User: The target is a Cupin type-2 domain-containing protein from Corynebacterium.

Target sequence: MNPSIPGLTITELPESLARPETERRLPSTGRIFKAPGADIISFTFSPGQVLGDHHAPYPITVHCLIGEVDFAIGEDTIRMKEGTLLHLEEGITHHVQATADATEPATILVSLLTGGREAQQ

Starting binder: MSREERIEEFLDEVEIIASFFDEDNERRVLEAAFSGNHKDFKEVIEPLLKEGENSFLLKHIMELYLSQ

In silico complex, binder last:
């Protein structure tokens, strides 16, 4: 049950997490919520899936909720396990992929820390 | 799945992926995607692909677009 309270955004993560999809090379995606100051997205990696090099225009956190993924910046790779949480400054290129030994889907939660920033021209 | 449902799924994912673009590019991509015009969408995405920022993500949304 999700009460409606002014200024509050609430959801239940198990129900809103991206469902596994196996018929594509990229992880499945699911928006958790988009709220002032934060945009929260889940990615679920089935075996073999890769979210290739990209970056965000905001600082981000990445939280491994289910399973494990490999998180890479340049030549450095971090195995994120359930409970691993990291922060990355804006503009830093990274990629994330299912581990080579994966047999089950893994899910990460990405928070874009938008801070209420407005568009610049 | 109906054509309308496939379009909605495409738009939902484009909206998510475009959150990783700077605000100008996010706006351009979303406006083109929600217009429903094939020419408008290609005309926005193809030049951005050539310019190289977040090209992996741009290729993904182009592939989604072409698969519907």
């Amino acid at each position: 049950m999700n009460p409606s309270i002014p200024g509050l955004t609430i959801t239940e993560l198990p129900e809103s997490l991206a469902r596994p999809e196996t018929e594509r090379r990229l992880p499945s995606t699911g928006r958790i919520f988009k709220a002032p100051g934060a945009d929260i997205i889940s990615f679920t990696f089935s075996p073999g899936q890769v979210l290739g090099d990209h970056h965000a225009p905001y600082p981000i956190t990445v939280h491994c909720l289910i399973g494990e993924v490999d998180f890479a910046i340049g030549e450095d790779t971090i195995r994120m396990k359930e409970g691993t949480l990291l922060h990355l400054e804006e503009g830093i290129t990274h990629h994330v992929q299912a581990t080579a030994d994966a047999t089950e889907p893994a899910t990460i939660l990405v928070s874009l820390l938008t801070g209420g920033r407005e568009a610049q021209q | 799945m109906s054509r309308e449902e496939r379009i909605e799924e495409f738009l939902d994912e484009v909206e998510i992926i475009a959150s990783f673009f700077d605000e100008d590019n996010e706006r351009r991509v979303l406006e083109a995607a929600f217009s429903g015009n094939h020419k408008d969408f290609k005309e926005v995405i193809e030049p951005l692909l050539k310019e190289g920022e977040n090209s992996f993500l741009l290729k993904h949304i182009m592939e989604l677009y072409l698969s519907q």

All structures and binding effects here are model predictions, so experiments might show something different.

Rate E13K with D24A as a modification to the binder.

Model: Harmful, most likely, with a large predicted loss. In the binder's first helix, E13 forms a salt bridge with target R24. K13 pairs with target E21 instead, which also ends up near the like-charged binder E9. Position 24, in the second helix, has no steady contact either way, so the charge reversal is the likelier cause. The starting binder remains the reference.

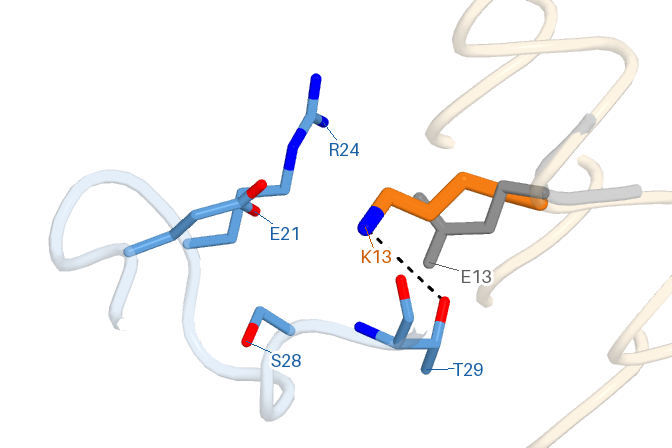
E13K near target E21, R24 and T29, with the old side chain gray, the new one orange and target residues blue. Throughout, dashed lines are the polar contacts of just the one model drawn; only those that persist from model to model count as bonds in the text.

User: Does F20V strengthen the binder's hold on the target?

Model: No, predicted binding gets much weaker. F20, in the first helix, packs against target I41, F43, H54, A56 and L112. The mutant has no reliable bound position, which suggests valine is too small to fill this largely hydrophobic pocket.

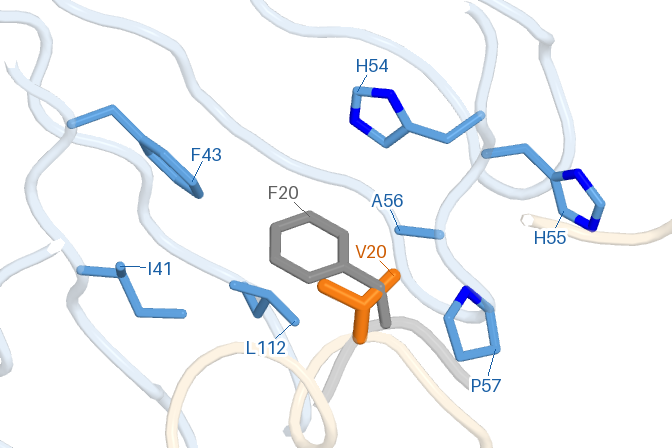
F20V beside target I41, F43, H54, A56 and L112.

User: Judge the D22P and E53K mutant: does binding drop?

Model: Yes, it is predicted to drop sharply. Both are binder loop residues: D22 grazes target P57, and E53 hydrogen-bonds to target H55. The mutant cannot be placed with confidence. Proline may distort its loop, or lysine may suit H55 poorly, but the two effects can't be separated.

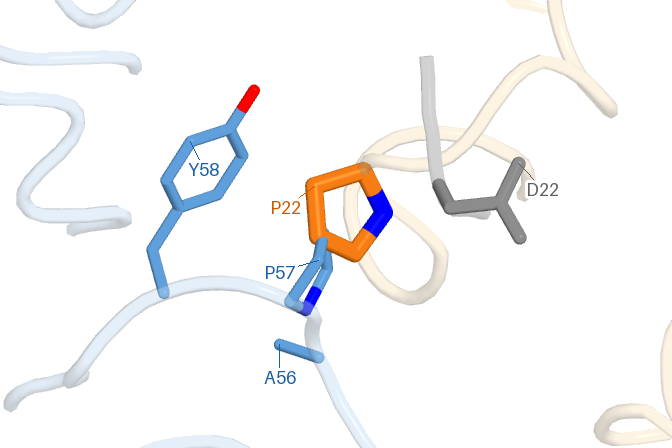
D22P near target A56, P57 and Y58, with the mutant laid onto the reference's pose.

User: How would you rate F20Y together with L57A?

Model: Very harmful, by the prediction. Y20 keeps the phenylalanine's packing partners, while A57, in the fourth helix, gives up the leucine's contact with target H54. Binder N54 also comes off that histidine, and E53 loses its bond to target H55. The lost packing or a hydroxyl in a greasy pocket could each be responsible.

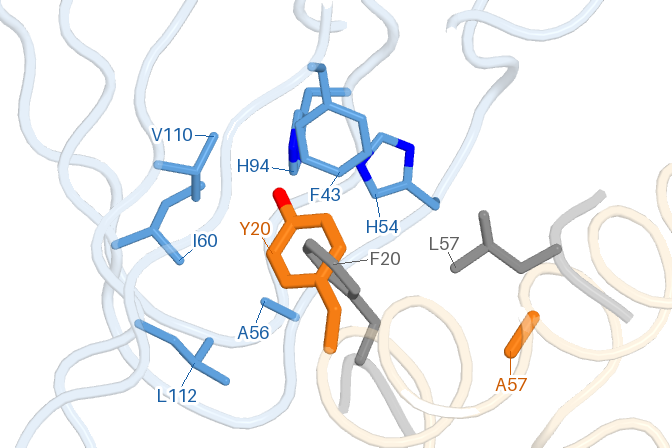
F20Y and L57A with target F43, H54, A56 and L112.

User: Does D24Y tighten the binder's grip?

Model: No, predicted binding stays roughly where it was. Neither aspartate nor tyrosine at this second-helix position holds a steady contact with the target, so the added ring seems to have nothing to work with. The change is not kept.

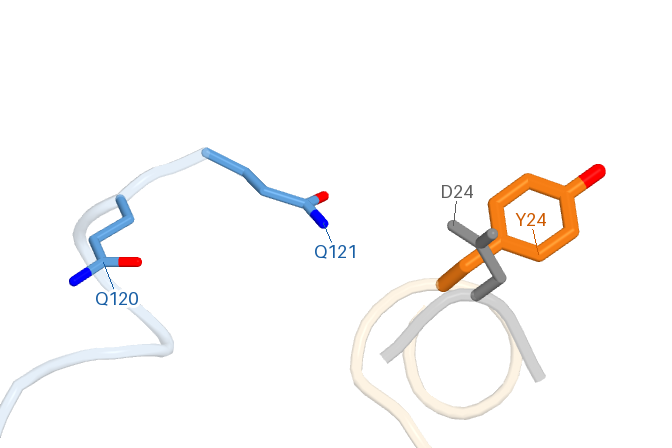
D24Y with target Q120 and Q121.

User: Judge F56V: does binding fall?

Model: Yes, it falls in the prediction. F56, in the binder's fourth helix, lies against target L26, L51 and G52, and valine makes no lasting contact there. Binder N54 also loses contacts with target H55, and F20 with target I41. A shorter side chain probably can't span this loop surface.

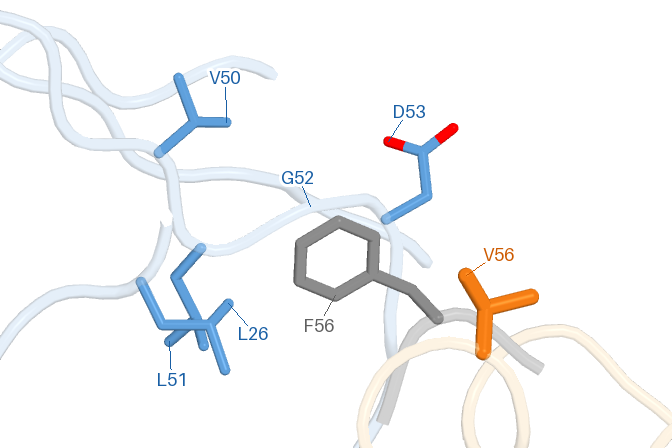
F56V beside target L26, L51 and G52.

User: Rate R27N as a change to the binder.

Model: Neutral, most likely. This second-helix position has no stable target contact before or after, so removing its positive charge appears to matter little. The reference stays the same.

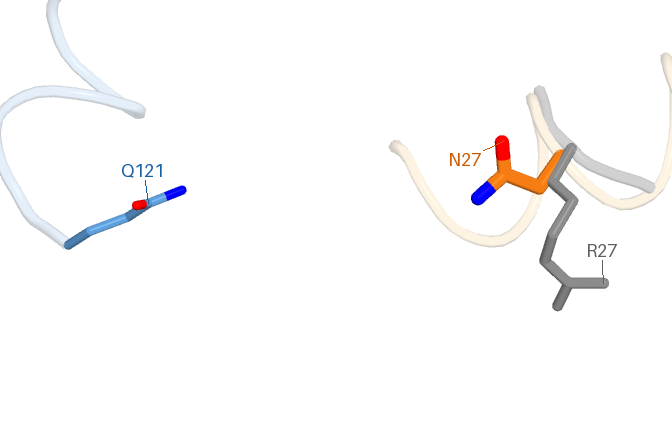
R27N with target Q121.

User: Do E13P and E23D together strengthen binding?

Model: No, binding is expected to be far weaker, and no dependable complex emerges. Proline removes the acid that pairs with target R24 and could disrupt the binder's first helix. E23, in the second helix, only brushes target R117. That makes proline the stronger suspect, though this pair can't establish it.

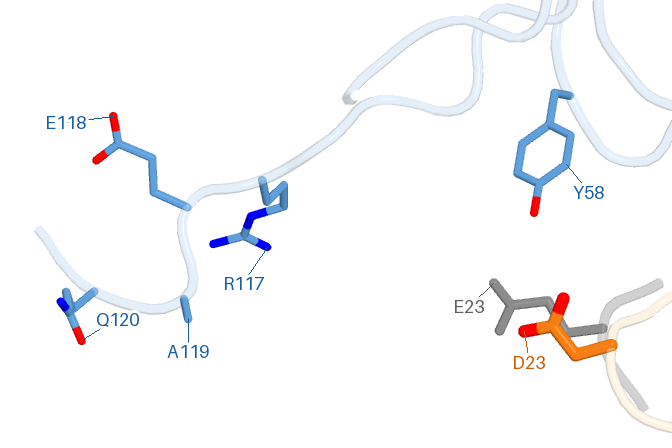
E23D near target Y58 and R117.

User: Judge E13N with E23D: does binding drop?

Model: Yes, the predicted drop is steep. N13 hydrogen-bonds to target T29, D23 bonds to target Y58, and binder E9 takes over the salt bridge with target R24. Meanwhile F20 slips off target I41. The new polar contacts apparently don't compensate. Every mutant so far that removes E13 fares badly, but each carries a second change.

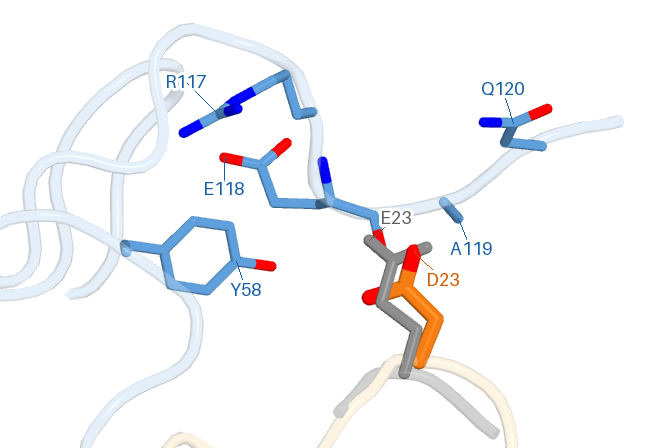
E23D with target Y58, R117 and E118.

User: How does N54Q rate?

Model: Beneficial, most likely. In its binder loop, N54 packs against target H54 and H55 and hydrogen-bonds to both the backbone and side chain of H55. Q54 keeps just the backbone bond and the packing on H55. The contacts don't explain the gain, though the longer amide may reach that backbone more comfortably. N54Q is carried forward in the new reference.

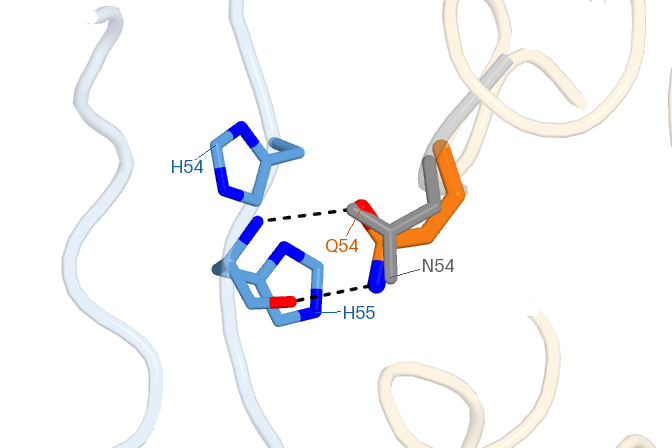
N54Q beside target H54 and H55.

User: Does F20L strengthen the hold on the target?

Model: No, the modelled hold is far weaker. Leucine still touches target L112 but loses I41, F43, H54 and A56. Together with the valine result, this suggests that being hydrophobic is not enough, and that the pocket needs the reach and flat face of a ring.

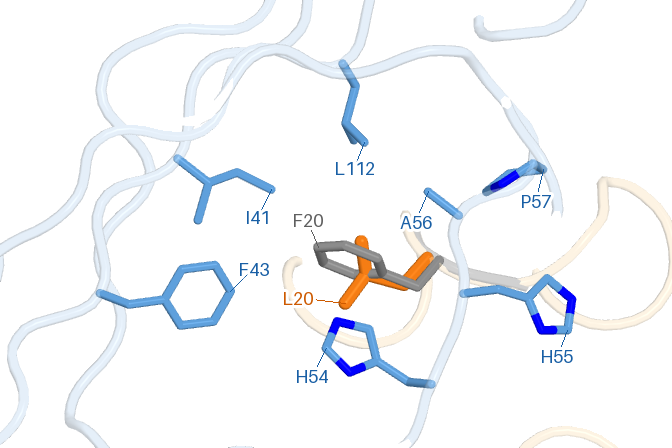
F20L among target I41, F43, H54, A56 and L112.

User: Judge F21V with H60Y: does binding decline?

Model: Yes, it is computed to decline greatly. In the binder's fourth helix, Y60 keeps the histidine's contact with target L26, adds P27 and L51, and bonds to the P27 backbone. Loop residue 21 only skims target P57 in either form. However, F20 loses target H54, and binder E15 loses a backbone hydrogen bond with target R31. Extra contacts don't guarantee a better design, and either change could be at fault.

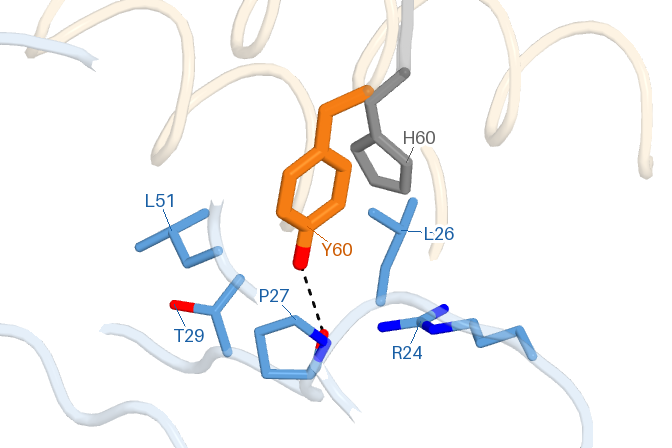
H60Y near target L26, P27 and L51.

User: Rate the combination of E43R and F56A.

Model: Most likely harmful, by a wide predicted margin. A56 touches only target G52, having lost L26 and L51. Position 43, in the binder's third helix, has no steady target contact with either charge. Losing the ring is a plausible cause, in line with F56V, though E43R may contribute.

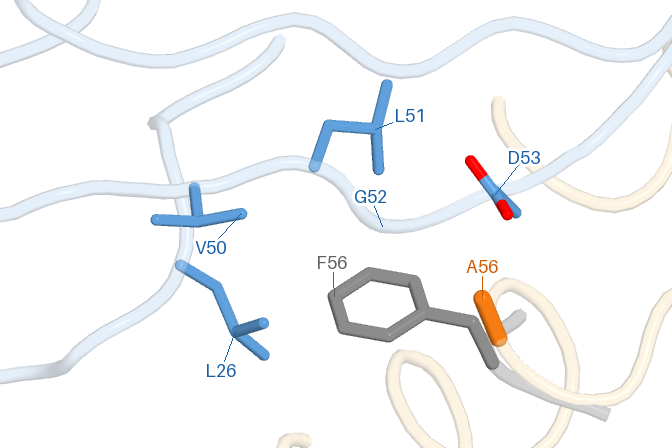
F56A with target L26, L51 and G52.

User: Does pairing F20L with S55K improve binding?

Model: No, predicted binding is much weaker. L20 again reaches only target L112, and position 55, in the fourth helix, stays out of steady contact as serine or lysine. F20L alone already brings a large loss, so this says little about S55K except that it offers no rescue.

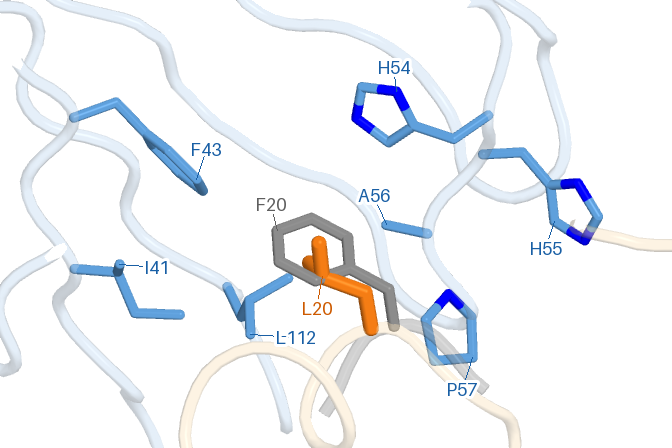
F20L with target I41, F43, H54 and L112.

User: Judge the F10L and E51K mutant: does binding drop?

Model: No, it is predicted to climb. Neither position 10, in the first helix, nor position 51, in the third, has a steady target contact before or after. Binder E15 even loses its backbone hydrogen bond with target R31, and binder E63 a salt bridge with target R25. The contacts don't account for the gain, which might come from the binder's internal packing or overall charge. Both changes join N54Q in the reference, and neither can be credited alone.

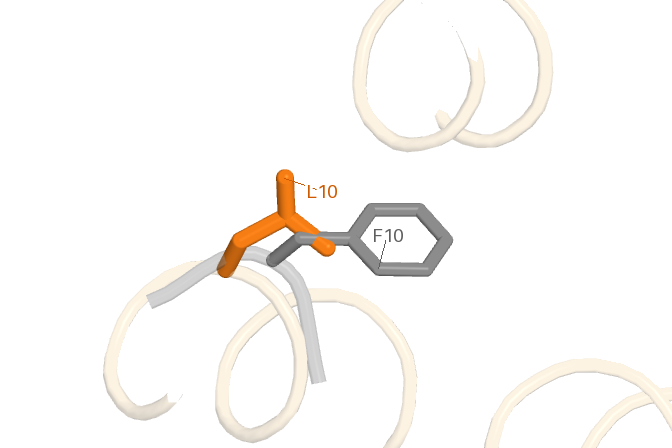
F10L, with no target residue close enough to be drawn.

User: Rate F21V on its own.

Model: Harmful, most likely, and the predicted loss is large. Valine, like phenylalanine, hardly meets target P57. Yet binder F20 loses target H54, and Q54 loses both its bond and its packing with target H55. F21 may therefore brace the binder so that these residues line up. This also means the earlier loss can't be pinned on H60Y.

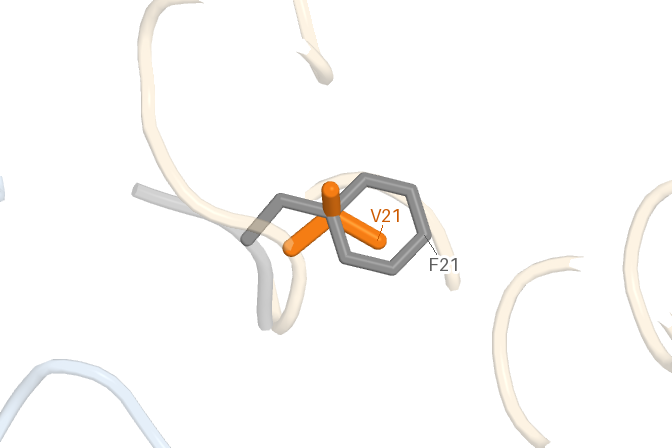
F21V, with no target residue near enough to be shown.

User: Do D22G and S55K strengthen the binder's hold?

Model: No, it is expected to weaken greatly. G22 only grazes target P57, as aspartate does, and K55 makes no steady contact. Binder F20 loses target I41, while I17 picks up target F43, hinting that the first helix shifts. Glycine may loosen the loop after that helix, but the lysine's part is unresolved. Neither change is kept.

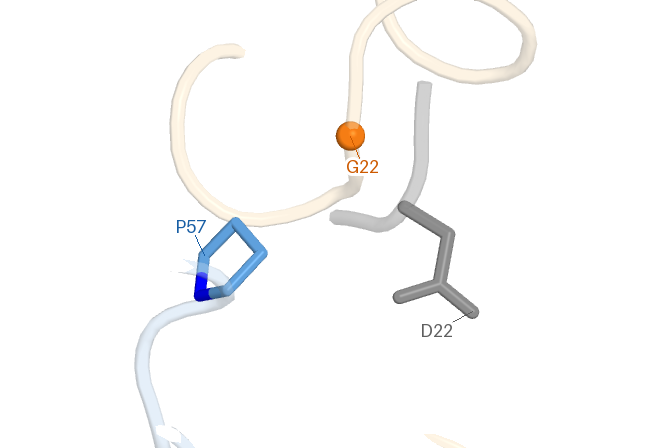
D22G near target P57.

User: Which design is best overall, and what does this target want from a binder?

Model: The best carries F10L, E51K and N54Q. It is predicted to bind far better than the starting binder, with a confidently modelled interface.

Final binder: MSREERIEELLDEVEIIASFFDEDNERRVLEAAFSGNHKDFKEVIEPLLKKGEQSFLLKHIMELYLSQ

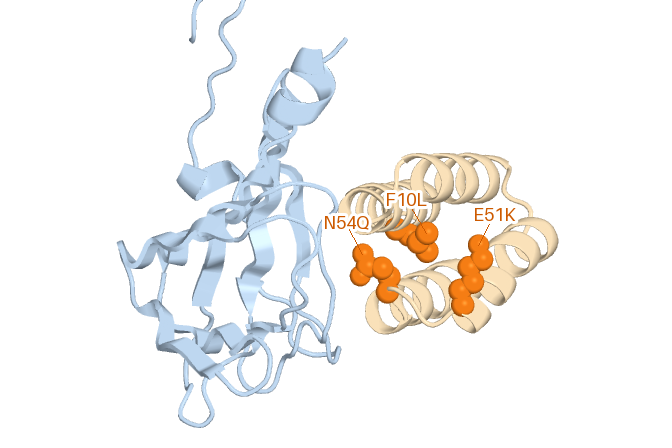
The final complex, with the target pale blue, the binder pale orange and the side chains that differ from the start as orange spheres.

The predictions favor phenylalanine at two binder positions. F20 fills the pocket of target I41, F43, H54, A56 and L112, and F56 covers target L26, L51 and G52. Smaller side chains do worse at both. Nonpolar I16 lies across target T29, G30, R31 and I41, while L57 rests on target H54 and H60 on target L26.

Among polar contacts, they favor glutamine at binder position 54, bonded to the backbone of target H55, with E53 packed against the same histidine. An acid at 13 facing target R24 also looks preferable, although that evidence comes only from paired changes. Binder S19 adds a hydrogen bond to target R31.

Away from the main contacts, the predictions favor L10 with K51 and keeping F21, while positions 24 and 27 tolerate the changes tried. They argue against shrinking F20, F21 or F56 and, less firmly, against replacing E13 or putting proline or glycine at 22. New contacts elsewhere are not predicted to help in any mutant where F20 loses part of its pocket.